The starting design was a nanobody laid across the helices of a COX assembly mitochondrial protein from a legume of the indigoferoid/millettioid clade.

Target: MRREDTCERVEKALRECHQRVPPGPSRNSACRHLNQALAMCLVSLACPEESEAVRTLCSTAGTALKRHQCQQAQLSLSRCLSSHQTIP

Starting nanobody: QVQLVESGGGLVQVGGSLRLSCVVSLSIFILYDVGWYRQAPGKRREMVADIEVFGSASFAGSVKGRFTISRDNAKKTSYLQMNNVKPEDTGVYYCRLFDSKSYWGQGTQVTVSS

The predicted pose of the binder on its target:
Amino acid sequence: MRREDTCERVEKALRECHQRVPPGPSRNSACRHLNQALAMCLVSLACPEESEAVRTLCSTAGTALKRHQCQQAQLSLSRCLSSHQTIP
Amino acid sequence: QVQLVESGGGLVQVGGSLRLSCVVSLSIFILYDVGWYRQAPGKRREMVADIEVFGSASFAGSVKGRFTISRDNAKKTSYLQMNNVKPEDTGVYYCRLFDSKSYWGQGTQVTVSS
């Protein structure tokens, strides 16, 4: 329930953003962070461990080792999403 | 390092059609919006179209009704379909990924001839 409630809050915020800003390029730009936050939220419901790994390993600039670990986490998430019906 | 590669540019006659592709080397491509921009000689780079994560698209007024945009998440690719092209559509077309660093491609030249 908690994670589902979190995504509902982001979805509501996105709807409110779309209501404030007229359709067009300005709306896409102004509401982009909410749109992408909703995508990540839905992905976290489907693939929670893989999503956490990306959040943790890709959050900092770093060495070649850190970039490799981030890339491996991203690949792991991508593989998990391929086995689920998730956002688009 | 994220790479974006545009292709499909070339010479097209006024009123014709051309399809541009942008392949992105990010495995989590599906989490990010994609934008297409263009730059004519002596002019600033301008937004042409974008497509959101969930597939909603928007367009600059100058191309609305003539261009369409799509994405294929399995191929990590965005497409810009240019129809009924005009001389003012001539320029270098760039794709952009709206991740935290906003990476750009190298561009593909489109030339509209009469």

Numbering is sequential along each chain. The binder's CDR1 rested Ile28, Ile30 and Leu31 on a largely hydrophobic surface that included target Val43, Leu77 and Leu81. Binder Asp33 and Asp50 formed salt bridges with target Arg32, while CDR2's Phe54 lay against target Leu38, Ala39 and Leu42. All structures and outcomes here were computed, and none was measured in an assay.

## Candidate 1: Y32R and F59I

With Y32R and F59I, predicted binding worsened sharply. Before and after, these positions only grazed target Gln36 and Pro25, respectively. Elsewhere, binder Ser27 lost target Leu75 and Ser78, and Ile28 lost target Gln74. The local contacts did not explain those distant losses.

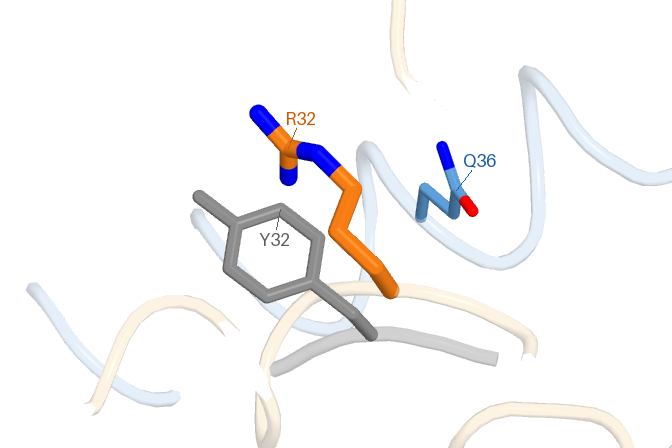
Y32R near target Gln36, with the old side chain gray, the new one orange and the target blue. Here and below, any dashes link polar atoms that lie close in one sampled model; the text counts only contacts that most of the models share.

## Candidate 2: I30T and Y32N

Swapping in I30T and Y32N gave a much weaker predicted binder that could not be placed reliably. Binder Ile30 had rested on target Leu81, and Tyr32 had skimmed target Gln36. Both replacements were smaller and more polar, possibly leaving too little surface against the target.

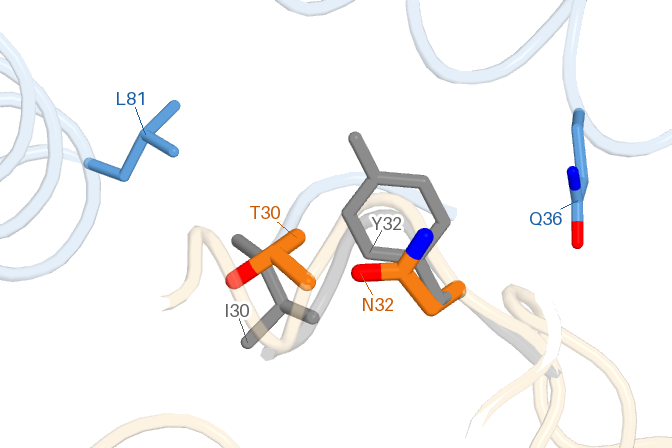
I30T and Y32N with target Gln36 and Leu81.

## Candidate 3: Y32W and A57D

The complex bearing Y32W and A57D was predicted to be far looser, with an uncertain binding position. The original residues had only brushed target Gln36 and Asn28, respectively, so lost contacts explained little. Added bulk or charge may have been hard to accommodate.

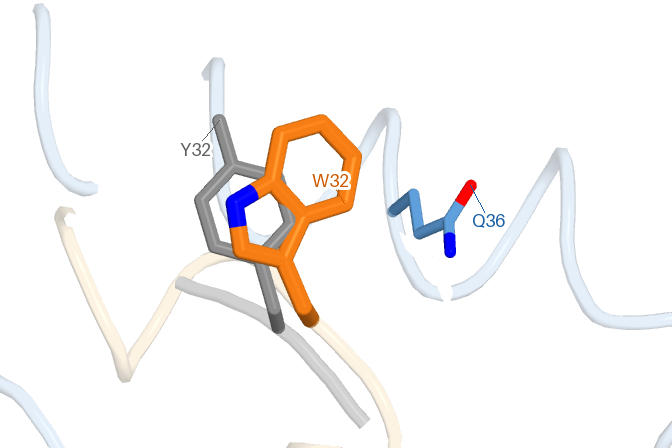
Y32W beside target Gln36.

## Candidate 4: D50M and F54I

D50M with F54I greatly weakened modelled binding and left no trustworthy placement. Binder Asp50 had hydrogen-bonded to target Asn28 and paired with target Arg32, a salt bridge methionine cannot make. Isoleucine also lacked the broad ring that Phe54 had spread over target Leu38, Ala39 and Leu42. Either loss could have mattered.

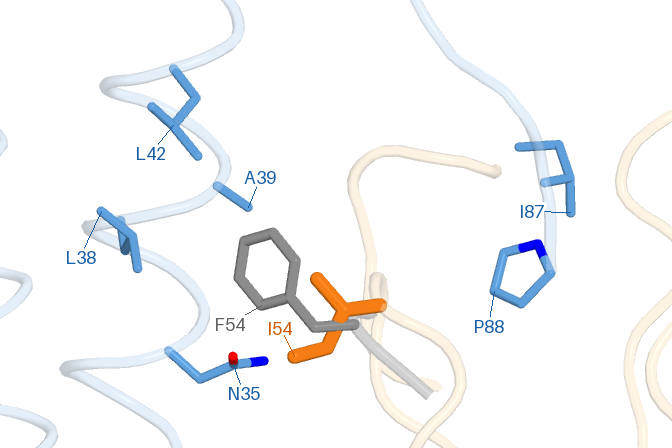
F54I among target Asn35, Leu38, Ala39, Leu42, Ile87 and Pro88.

## Candidate 5: I28V and D50E

I28V and D50E were expected to weaken the complex. Yet binder Val28 still met target Gln74 and Leu77, and Glu50 kept the bonds to target Asn28 and Arg32. The contacts offered no explanation, though a shorter hydrophobe or longer acid might have fitted less snugly.

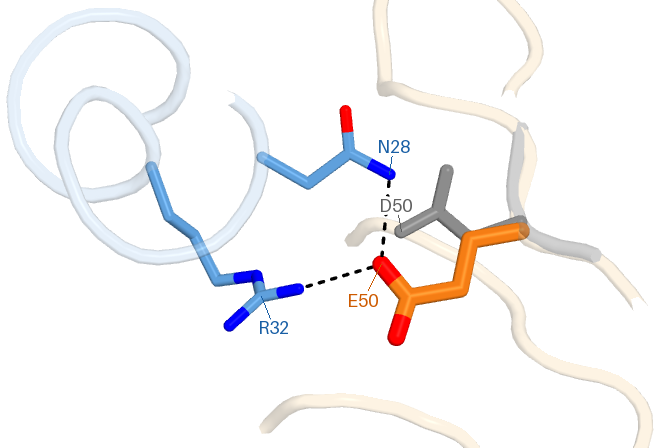
D50E with target Asn28 and Arg32.

## Candidate 6: I28L and V53L

For I28L and V53L, the computed verdict was much worse, and the binder's position became unreliable. Binder Ile28 had sat against target Gln74 and Leu77, and Val53 against target Ala39 and Pro88. Leucine preserved hydrophobicity but moved the branch away from the backbone, suggesting that shape mattered at one or both sites.

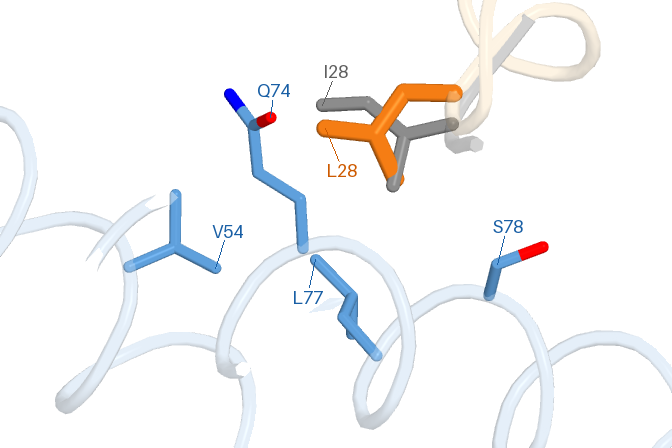
I28L near target Val54, Gln74, Leu77 and Ser78.

## Candidate 7: S27E and Y32R

Introducing S27E and Y32R produced a stronger predicted binder. Binder Ser27 had hydrogen-bonded to target Gln74 and Ser78; the longer Glu27 gave up those bonds and lay along target Gln74 and Leu75. Binder Arg32, like the tyrosine, only grazed target Gln36. Since Y32R also appeared in candidate 1, its partner mutation seemed to matter, but the contacts did not explain the gain. Both mutations entered the working design.

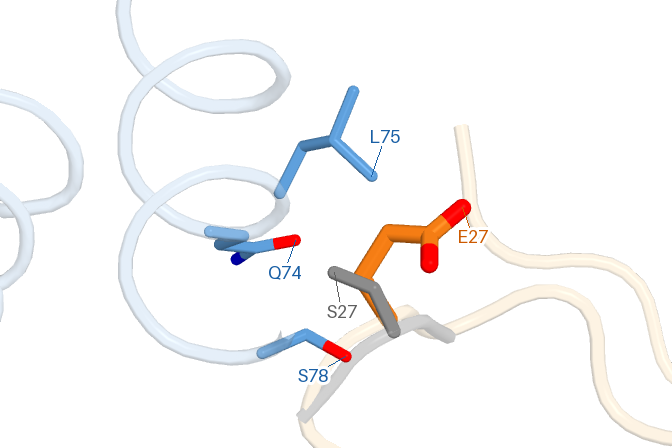
S27E beside target Gln74, Leu75 and Ser78.

## Candidate 8: I30R and L31I

Adding I30R and L31I made the modelled complex far tighter. Binder Ile30 had by now only skimmed target Leu81. Arg30 lay against target Leu81 and Gln85 and hydrogen-bonded to the backbone of target Leu81, His84 and Ile87. Arginine plausibly suited this helix end because its guanidinium can donate to exposed carbonyls.

Binder Ile31 kept leucine's contacts with target Ala39 and Val43 and added Pro88, while binder Leu26 settled against target Leu75 and Ser78. Both mutations were carried forward, their separate contributions unresolved.

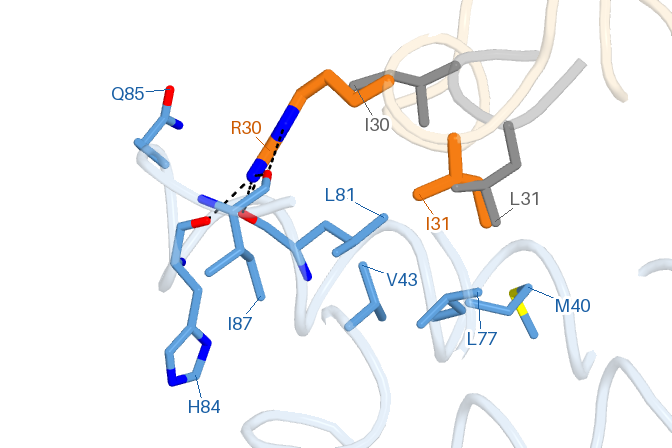
L31I and I30R with target Met40, Val43, Leu77, Leu81, His84, Gln85 and Ile87.

## Candidate 9: D33L and S56D

D33L with S56D severely weakened predicted binding, and no dependable arrangement emerged. Binder Asp33 had paired with target Arg32 and hydrogen-bonded to target Asn35, neither of which a leucine side chain can do. Ser56 had bonded to target Asn28 through its backbone, so the aspartate's effect was harder to infer.

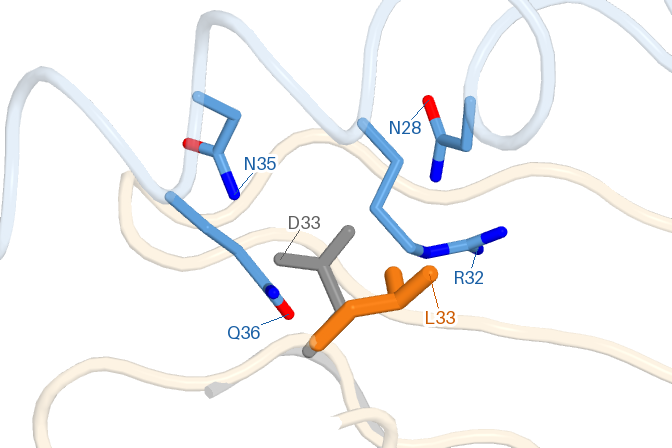
D33L, laid onto the earlier design's pose, with target Asn28, Arg32, Asn35 and Gln36.

## Candidate 10: F98E and S100Q

F98E and S100Q were expected to loosen the complex considerably. Binder Glu98 gained a salt bridge to target Arg32 but lacked Phe98's backbone bond to target Gln36. Gln100 touched target Ser59 in place of serine's bond to the target Cys58 backbone. Binder Asp33 also lost contacts, so the new charge pair apparently did not compensate.

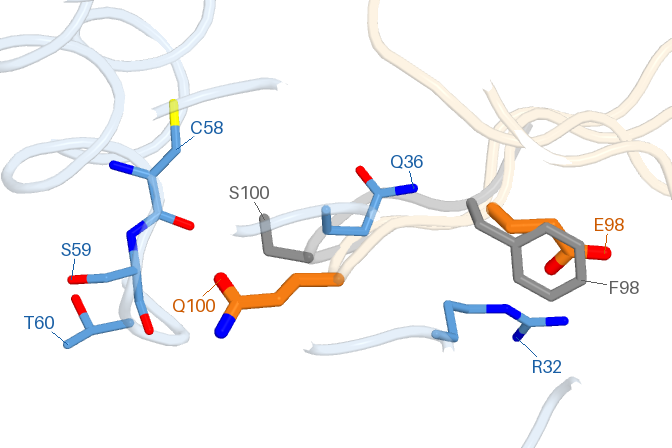
S100Q and F98E with target Arg32, Gln36, Cys58, Ser59 and Thr60.

## Candidate 11: S100G and Y103A

Predicted binding fell steeply with S100G and Y103A. Binder Ser100 had hydrogen-bonded to the target Cys58 backbone, and Tyr103 to target Gln74. Neither small replacement held a steady contact, and binder Asp99 also let go of target Gln74. Those polar links probably helped secure CDR3.

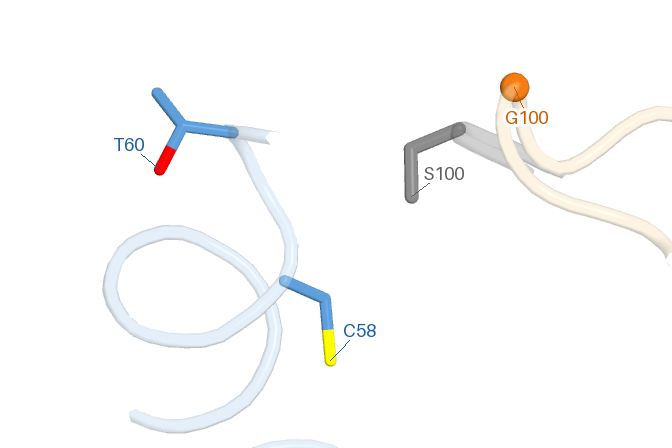
S100G near target Cys58 and Thr60.

## Candidate 12: R30K and A57P

Putting in R30K and A57P yielded a far weaker modelled binder. Binder Lys30 kept the charge but lost arginine's backbone bonds, merely brushing target Leu81 and Pro88. Charge alone appeared insufficient for that network. Pro57 grazed target Asn28 as alanine had, although its rigidity could have contributed.

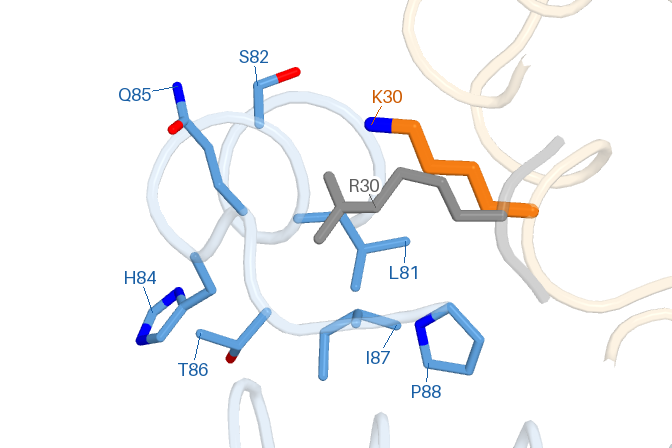
R30K with target Leu81, Ser82, His84, Gln85, Thr86, Ile87 and Pro88.

## Candidate 13: V53T and F98L

The complex with V53T and F98L was computed to be much looser. Binder Val53 had nestled against target Asn35 and Ala39, whereas the more polar Thr53 met target Pro88. Leu98 hardly reached target Arg32 and lost the backbone bond to Gln36. A flat ring may have covered that arginine better.

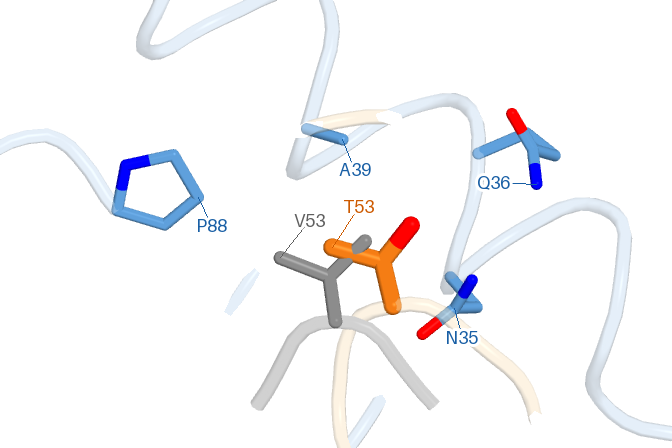
V53T with target Asn35, Gln36, Ala39 and Pro88.

## Candidate 14: R30I and R32Y

Restoring two starting residues through R30I and R32Y greatly weakened predicted binding. Binder Ile30 could not reproduce arginine's hydrogen bonds and only skimmed target Leu81 and Ile87, while Leu26 lost target Leu75 and Ser78. Position 32 remained peripheral with either residue, making position 30 the likelier cause.

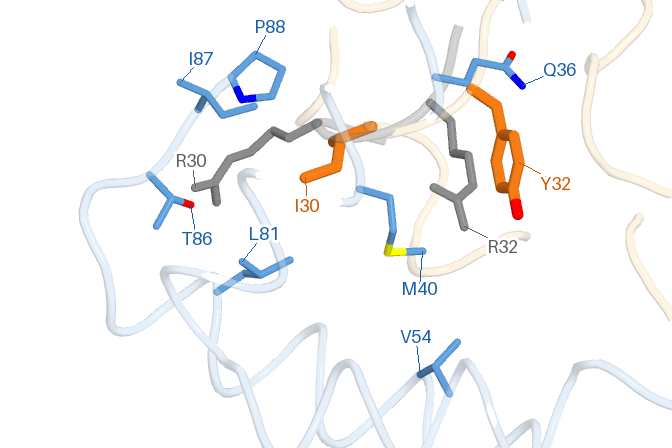
R30I and R32Y with target Gln36, Met40, Val54, Leu81, Thr86, Ile87 and Pro88.

## Candidate 15: E27S and I28P

E27S and I28P were expected to weaken the complex substantially, and the binder shifted. Binder Glu27 had lain along target Ser78, Leu81 and Ser82, and Ile28 against target Gln74 and Leu77. Their replacements made only glancing contacts around target Cys58 and Gln74. Binder Phe29 moved onto target Leu77 and Leu81, suggesting that CDR1 had rearranged, perhaps because of proline.

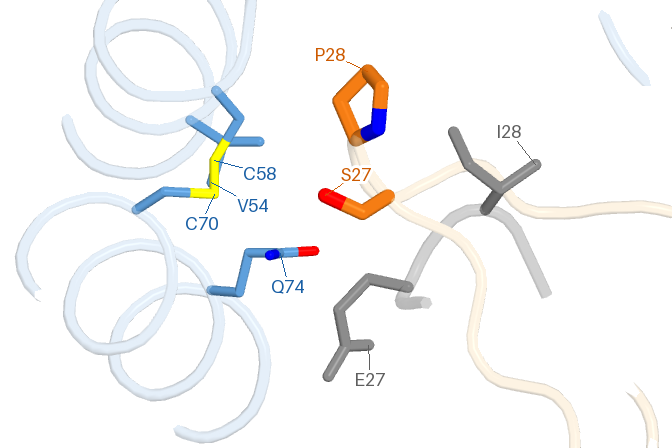
E27S and I28P near target Val54, Cys58, Cys70 and Gln74, with the old binder laid onto the new pose.

## Candidate 16: R30Y and F98Y

With R30Y and F98Y, the prediction was much worse and the binder sat differently. Binder Tyr30 touched target Leu81 without arginine's hydrogen bonds. Tyr98 stayed against target Arg32 but lost the backbone bond to Gln36. Keeping a ring at 98 was not enough in this pairing.

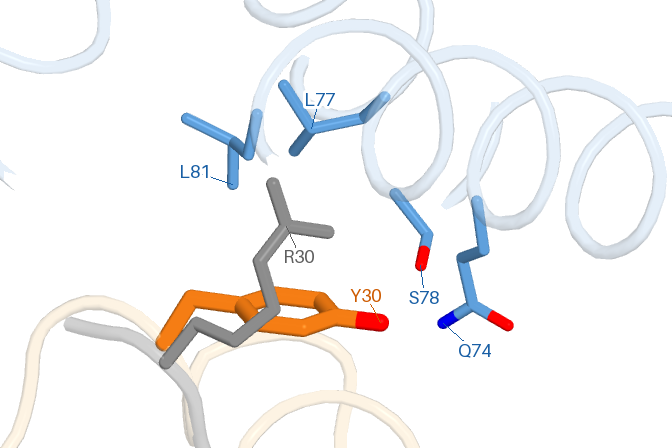
R30Y with target Gln74, Leu77, Ser78 and Leu81, with the old binder laid onto the new pose.

## What the predictions favored

The best design was candidate 8, carrying S27E, I30R, L31I and Y32R. It had a confidently modelled interface and far better predicted binding than the start.

Final nanobody: QVQLVESGGGLVQVGGSLRLSCVVSLEIFRIRDVGWYRQAPGKRREMVADIEVFGSASFAGSVKGRFTISRDNAKKTSYLQMNNVKPEDTGVYYCRLFDSKSYWGQGTQVTVSS

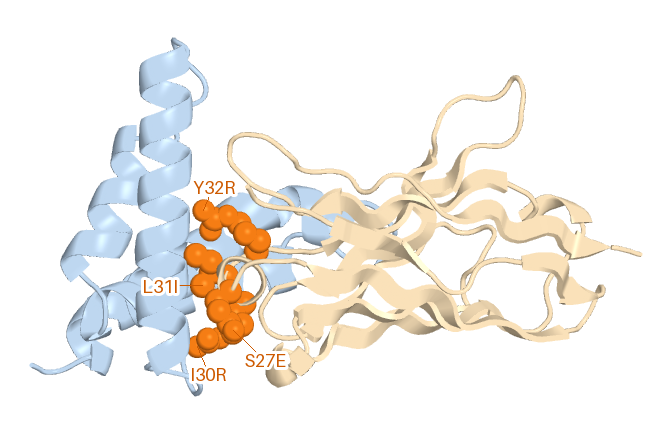
The final complex, with the target pale blue, the binder pale orange and side chains differing from the start as orange spheres.

Every candidate changed two residues, so these preferences remained inferences. In the binder's CDR1, the predictions favored Arg30 reaching the target backbone at Leu81, His84 and Ile87, with Glu27 along the neighboring helix surface. They favored branched hydrophobes nearby: Ile28 against target Leu77 and Ile31 against target Ala39 and Val43.

Around target Arg32, they favored the short acids Asp33 and Asp50 plus the ring of Phe98. Binder Val53 and Phe54 covered the patch around target Ala39, while the hydroxyl-bearing Ser100 and Tyr103 tied CDR3 to target Cys58 and Gln74.

The predictions argued against replacing binder Arg30 with lysine, isoleucine or tyrosine, making either aspartate hydrophobic, or stripping CDR3's polar side chains. Even conservative swaps called for caution, as this target appeared to reward exact shape and hydrogen-bond geometry over general chemical similarity.